# Redesigning a minibinder for prefoldin subunit beta

The target is prefoldin subunit beta from Candidatus Aenigmatarchaeota archaeon.

Target sequence: MAEIPPQAQQMIVALQNAQQQLQAFAMQKQAFVLQRHETERAIDELERTGEKDDVYRVSGPIMIRSTKQKLLEDLKARIEKMDASVKRITEMEKKTAERAQETQVKLERLFSQPQAKGAAG

Starting binder sequence: GRLTVTIEDGVAIVRYDPDAPDEPRTETVSKRPGRVTIDVNLPDVGSEEELERIAAETLERALEVLAQ

Co-folded model of the target and the binder:
Amino acid sequence: MAEIPPQAQQMIVALQNAQQQLQAFAMQKQAFVLQRHETERAIDELERTGEKDDVYRVSGPIMIRSTKQKLLEDLKARIEKMDASVKRITEMEKKTAERAQETQVKLERLFSQPQAKGAAG
Amino acid sequence: GRLTVTIEDGVAIVRYDPDAPDEPRTETVSKRPGRVTIDVNLPDVGSEEELERIAAETLERALEVLAQ
């Protein structure tokens, strides 16, 4: 094996890119997990409030008086959106891993097929 | 009494416990990533309007601390 065929080099690069993509997906999922924990803590604090407590929605420098019920609905909806995002990332991870496995198999087959020089393959 | 302001994940909660033990007026700031709590001991608050003013100022400070 005096040299690597061009299609094998392309497969090697694709595997490297897939690994980088999988690492990026894992980091994105970890960020959502951490954000989810923060939202859960806010829900827990809010559920412990009573009628005499004032609650506000905060958006940048703006605070708007709200209600416990409205804020709980918003926070729970936010958790649902985060869970949907994690599910979508997990699906992309699965597809990326499947494509990488297919490429790995093709690469292994290419190197296990003895052929005359000059053939594509 | 004791005034507590907490900001976390876009929600601010203002609590005043009039039954908290009277202590010298002091302020304690606690900060974690994405969460700020300010506790203020308020002996002898003279009016509801004064309490509301102090609460609004405390909320503003909590927002400033959160942004740091």

Every structure and binding effect described here comes from computation, not from measurement.

## D9T+L59R

The binder's D9, in a loop, hydrogen-bonds to target T39 and holds target R78 through a salt bridge and a backbone hydrogen bond. Its L59, on the helix, rests against target Y56 and M63.

With D9T+L59R, binding is expected to increase relative to the starting design, making this mutant the running best. T9 gives up T39 and the salt bridge but keeps the backbone bond. R59 preserves the leucine's contacts and adds a hydrogen bond to Y56, while binder I7 and A12 now reach M63. Arginine's long stem and polar tip may suit this patch, though either change could be responsible.

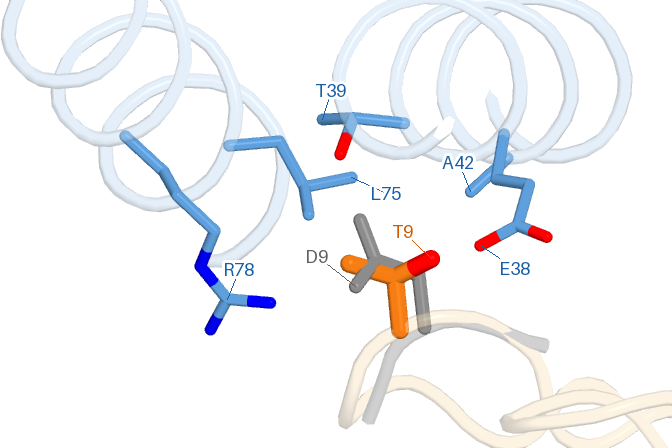
D9T beside target T39, L75 and R78, with the old side chain in gray, the new one in orange and target residues in blue. These views use one predicted model apiece and draw its polar contacts as dashes; the text goes by what most predictions agree on, which may be fewer bonds.

## R59H

Binder R59 lies across target Y56 and M63, hydrogen-bonding to the tyrosine. Introducing R59H is predicted to lower binding sharply, and no reliable bound arrangement emerges. Histidine's short, rigid ring probably cannot follow the surface as a flexible aliphatic chain does. R59 stays.

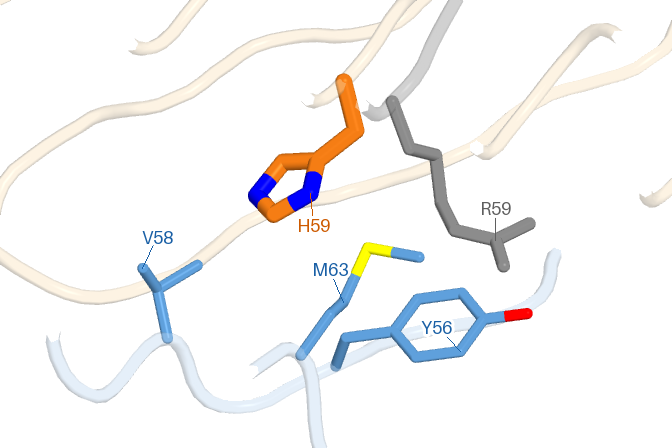
R59H with target Y56, V58 and M63.

## A12Y

A12, on the binder's second strand, pairs its backbone with target Y56 and touches both Y56 and M63. With A12Y in place, the binder plausibly binds much worse, and its position on the target becomes uncertain. A large ring here may crowd the paired strands, so alanine remains.

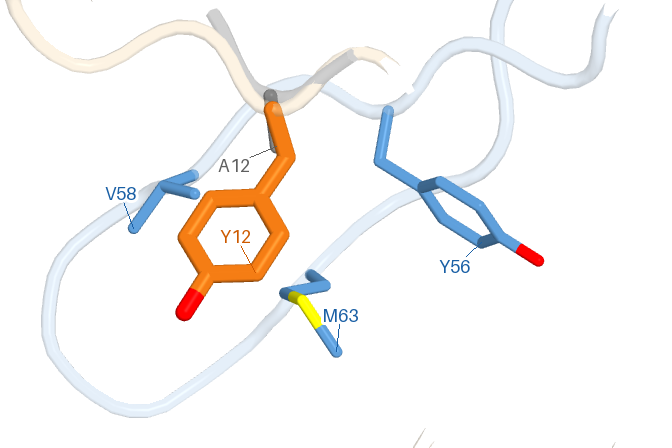
A12Y next to target Y56, V58 and M63.

## V11A

The binder's V11, on the same strand, nestles against the target's helical L71 and L75. V11A is predicted to be strongly affinity-lowering, with no convincing complex. Trimming valine to a methyl group likely leaves a gap against the leucines and removes a hydrophobic anchor. The valine is kept.

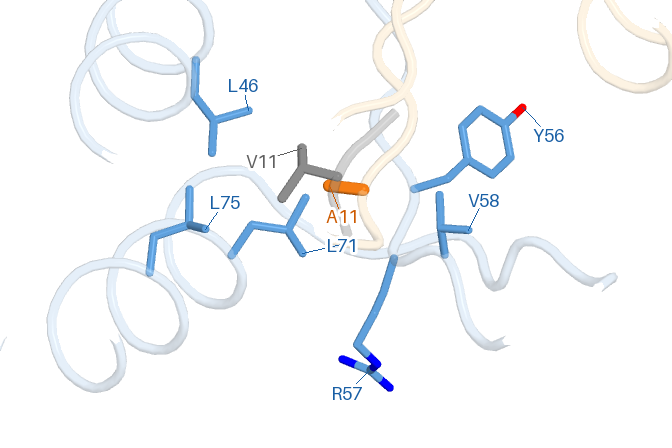
V11A overlaid on the earlier design's pose, among target L46, V58, L71 and L75.

## L63V

Binder L63 reaches from the helix to target I62 and M63. The L63V mutant's modelled grip is about as tight as before. Valine keeps M63 and trades I62 for P61, which suggests that a smaller hydrophobic residue serves equally well here. The running best retains L63.

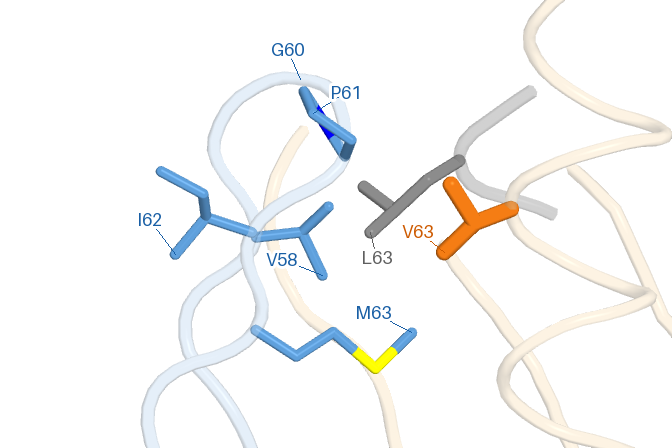
L63V facing target P61, I62 and M63.

## G10V

G10, in the loop before the binder's second strand, makes a backbone-to-backbone hydrogen bond with target V58. With G10V, binding is expected to fall far below the running best, and the binder finds no dependable placement. Glycine can adopt backbone angles that a branched residue resists, and this turn may need them. G10 stays.

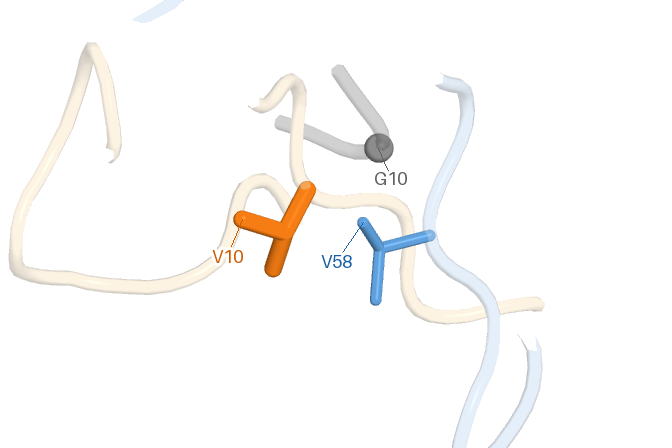
G10V beside target V58.

## A12R+V14I+R59S

All three binder positions touch target Y56. A12 and V14 also pair with the backbones of target Y56 and D54, respectively, and A12 and R59 contact target M63.

Introducing A12R+V14I+R59S is predicted to weaken binding greatly, leaving no trustworthy complex. Arginine may crowd position 12, and serine is probably too short to replace R59, but the changes cannot be judged separately. None is kept.

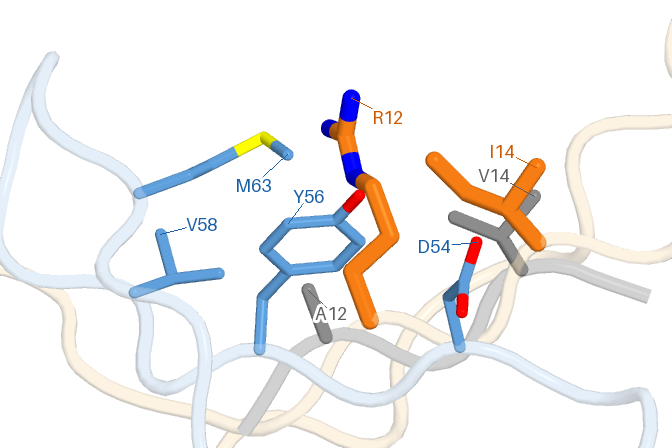
A12R and V14I with target D54, Y56, V58 and M63.

## E8R+I13K+V14D

E8, on the binder's first strand, forms a salt bridge with target R41 and touches A42 and the similarly charged E38. Binder I13 sits among target E45, L46, T49 and V55, while V14 pairs with target D54 and leans on Y56.

With E8R+I13K+V14D in place, the binder plausibly binds far worse, and no clear binding mode appears. Each change has a possible cost: arginine near R41, lysine in a partly hydrophobic pocket, and aspartate near D54. The mutant is set aside.

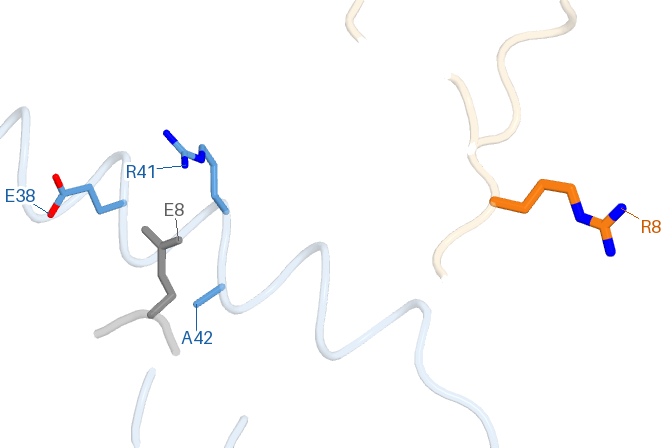
E8R overlaid on the earlier design's pose, near target E38, R41 and A42.

## E8I

Binder E8 again faces the target helix, attracted by R41 but close to the acidic E38. E8I is predicted to be affinity-enhancing and becomes the running best.

Isoleucine settles against target A42 and E45, and binder T9 gains another hydrogen bond to target R78. Removing the repulsion and adding nonpolar contact apparently outweigh the lost salt bridge. Even a helix rich in charges offers hydrocarbon surface, on its alanines and the stems of longer side chains.

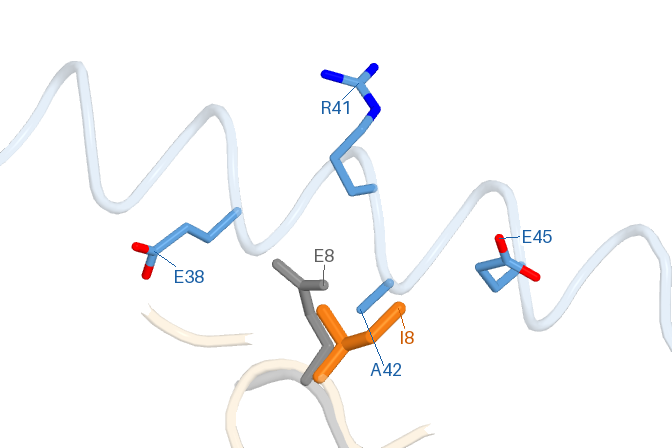
E8I against target E38, R41, A42 and E45.

## A12T

Binder A12 still pairs with target Y56, its methyl group touching Y56 and M63. The A12T mutant's predicted grip is much looser than before, without a well-defined complex. Threonine usually suits a strand, but its early branch and hydroxyl may fit poorly in this largely nonpolar spot. A12 is retained.

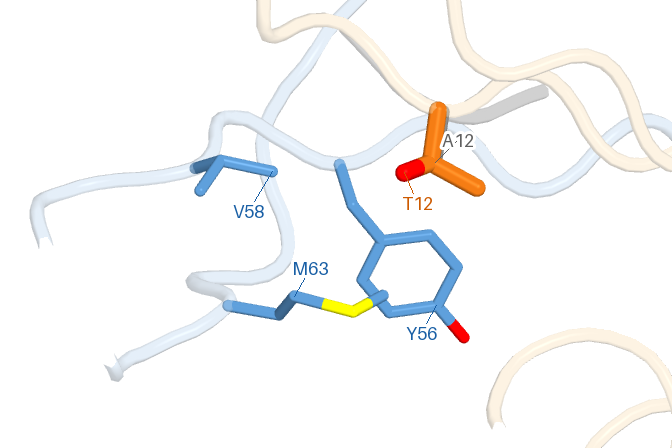
A12T near target Y56, V58 and M63.

## V14N+R59M+L63Y

Binder V14 pairs with target D54 and touches Y56. In the current model, R59 covers target Y56 and M63 without its earlier hydrogen bond, and binder L63 meets M63.

Once V14N+R59M+L63Y is considered, binding is expected to drop steeply, so the running best stands. N14 keeps the backbone pairing but loses Y56, whereas M59 keeps the arginine's contacts. Y63 leaves M63 for target V58, G60 and P61, hydrogen-bonding to the G60 backbone. Binder I7, I8 and T9 also lose interactions. Thinner coverage of Y56 and M63 may be the cause, though no change is isolated.

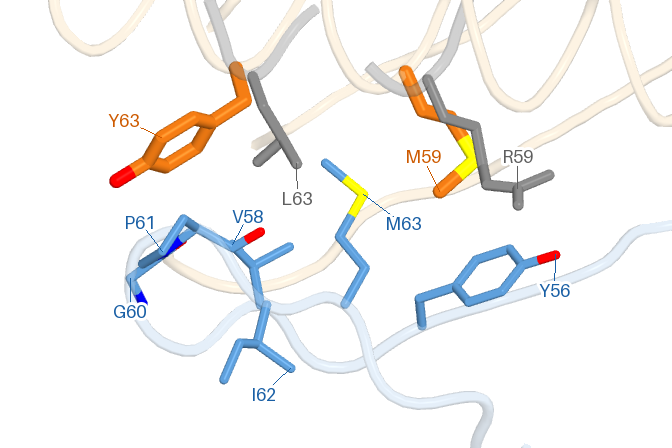
L63Y and R59M with target Y56, V58, G60, P61 and M63.

## I7Q+T9I

I7, on the binder's first strand, contacts target M63, while binder T9 hydrogen-bonds to target R78, partly through its backbone.

Introducing I7Q+T9I is predicted to lower binding, and neither change is adopted. Q7 only grazes target V58 and M63, and I9 brushes target E38 without bonding to R78. Binder R35 also shifts from one positive target neighbor, R41, to another, R48. The lost hydrophobic contact, the lost hydrogen bonds or both could explain the decline.

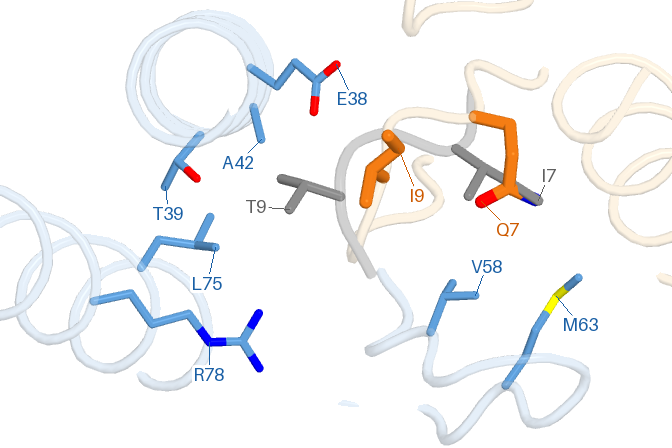
T9I and I7Q with target E38, V58, M63 and R78.

## R59W

Binder R59 spans target Y56 and M63. With R59W in place, the binder plausibly binds much worse. Tryptophan keeps M63 but loses Y56, and the disappearance of a like-charge pairing between binder E52 and target D54 does not compensate. As with histidine, a rigid ring seems ill-suited to covering both residues. Arginine stays.

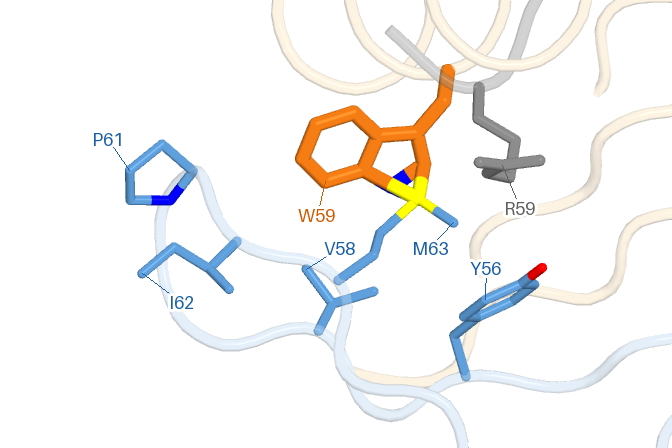
R59W beside target Y56, P61 and M63.

## I8L+A12L+R59Q

Binder I8 touches target A42 and E45. A12 and R59 both contact target Y56 and M63, with A12 also providing backbone pairing.

I8L+A12L+R59Q is predicted to be affinity-lowering and is not carried forward. L8 trades E45 for target R41, Q59 keeps both contacts, and L12 stays paired while reaching target V58. Position 12 can therefore hold some larger side chains. However, binder I7 loses M63 and T9 loses a hydrogen bond to target R78, hinting that the neighbors are displaced. Which change does this is unclear.

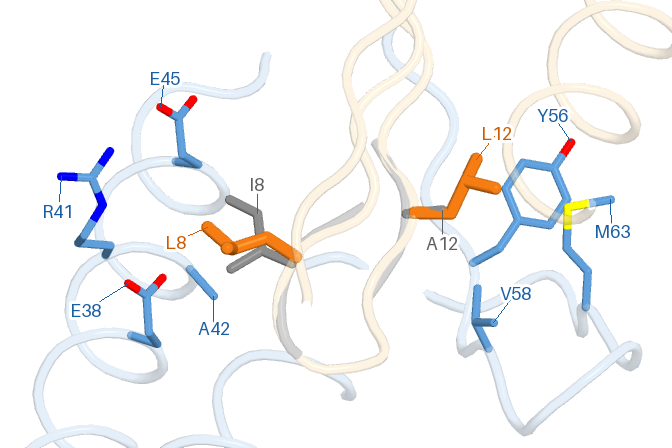
A12L and I8L with target R41, A42, Y56, V58 and M63.

## G34P+E52R

G34, in a binder loop, has no lasting contact with the target, and the binder's helical E52 lies near the similarly charged target D54.

The G34P+E52R mutant's computed grip is essentially unchanged, so the running best remains. P34 touches target E38, R52 makes no stable contact, and binder I8 shifts from target E45 to R41. Both changed positions seem peripheral, although opposing effects could cancel.

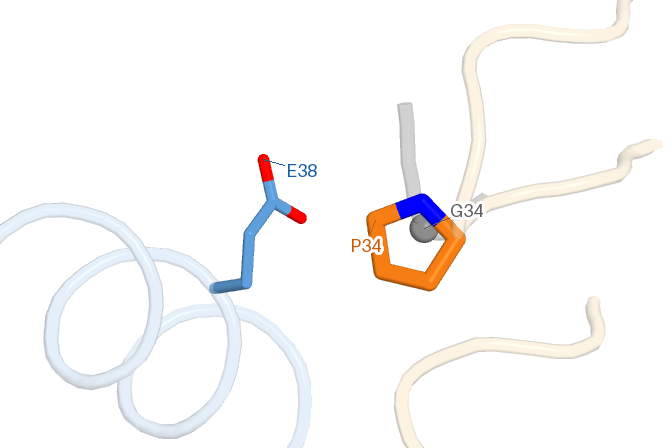
G34P beside target E38.

## T9A+P33D+A67R

Binder T9 hydrogen-bonds to target R78. P33, in a binder loop, only skims target E38, and A67, near the end of the binder's helix, has no consistent partner.

With T9A+P33D+A67R, binding is expected to increase, and this becomes the running best. A9 keeps just the backbone bond to R78, D33 still only skims E38, and R67 lightly brushes target G60 and P61. Binder I8 moves from target E45 to R41, and A12 loses its side-chain contact with target Y56. These contacts do not explain the gain, but they suggest that threonine's hydroxyl is dispensable.

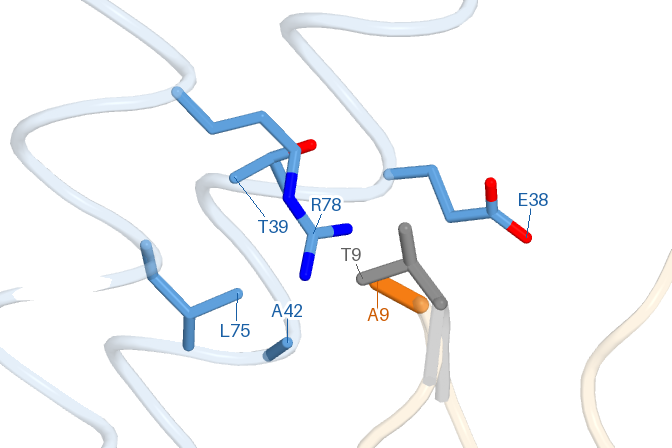
T9A with target T39, L75 and R78.

## I13M

Binder I13 fills the space among target E45, L46, T49 and V55. Introducing I13M is predicted to leave binding about intact, so isoleucine stays. Methionine keeps these contacts except V55. Binder A12 regains its side-chain contact with target Y56, while binder R15 loses a hydrogen bond to the E45 backbone. The pocket appears to accept either hydrophobic shape.

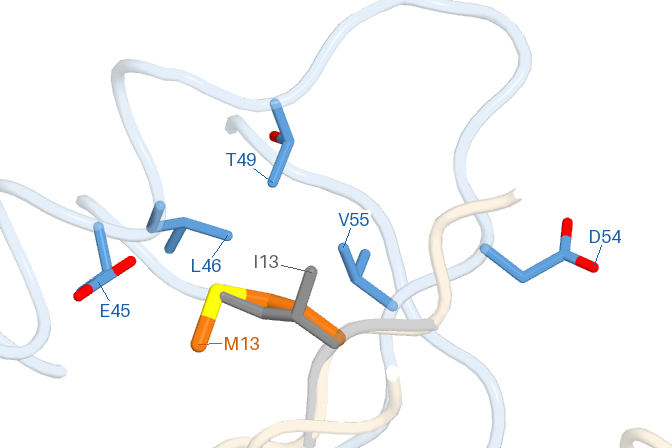
I13M among target E45, L46, T49 and V55.

## The final design

The best design overall carries E8I+D9A+P33D+L59R+A67R relative to the start. It is predicted to bind far better than the starting binder, with a confidently modelled interface.

Final binder sequence: GRLTVTIIAGVAIVRYDPDAPDEPRTETVSKRDGRVTIDVNLPDVGSEEELERIAAETRERALEVLRQ

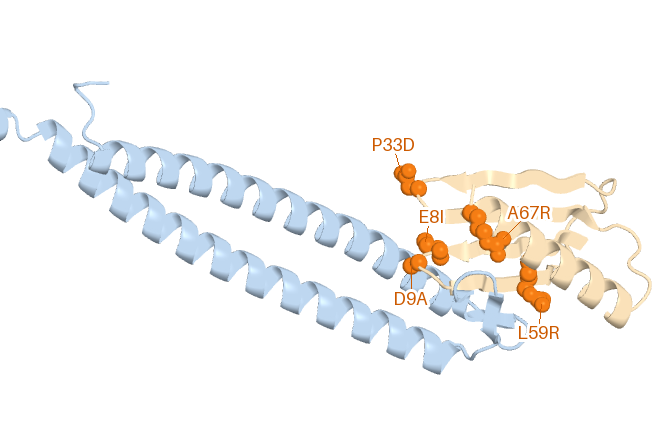
The whole final complex, with the target in pale blue, the binder in pale orange and side chains that differ from the start as orange spheres.

## What this target wants from a binder

The predictions favor a binder that extends the target's sheet, with G10, A12 and V14 pairing their backbones with target V58, Y56 and D54. Glycine is preferred at 10 and alanine at 12, where tyrosine and even threonine are costly. Valine is the safest choice at 14, though its replacements appear only in combinations.

Facing the target's helices, the models favor hydrophobic side chains: binder V11 against L46, L71 and L75, and isoleucine or methionine at 13 against L46 and T49. At binder position 8, isoleucine beside target A42 is preferred to glutamate, despite the latter's salt bridge. Position 9 can be as small as alanine and still bond through its backbone to target R78.

Around target Y56 and M63, the favored arrangement has a long, flexible side chain at binder position 59, with arginine in the best design. Binder I7 and a leucine or valine at 63 add nonpolar cover over M63.

The predictions argue against rings at 59, shrinking V11, branching at 10 and loading the pairing strand with charges. They favor protecting the strand pairing and the snug nonpolar contacts on both sides of it.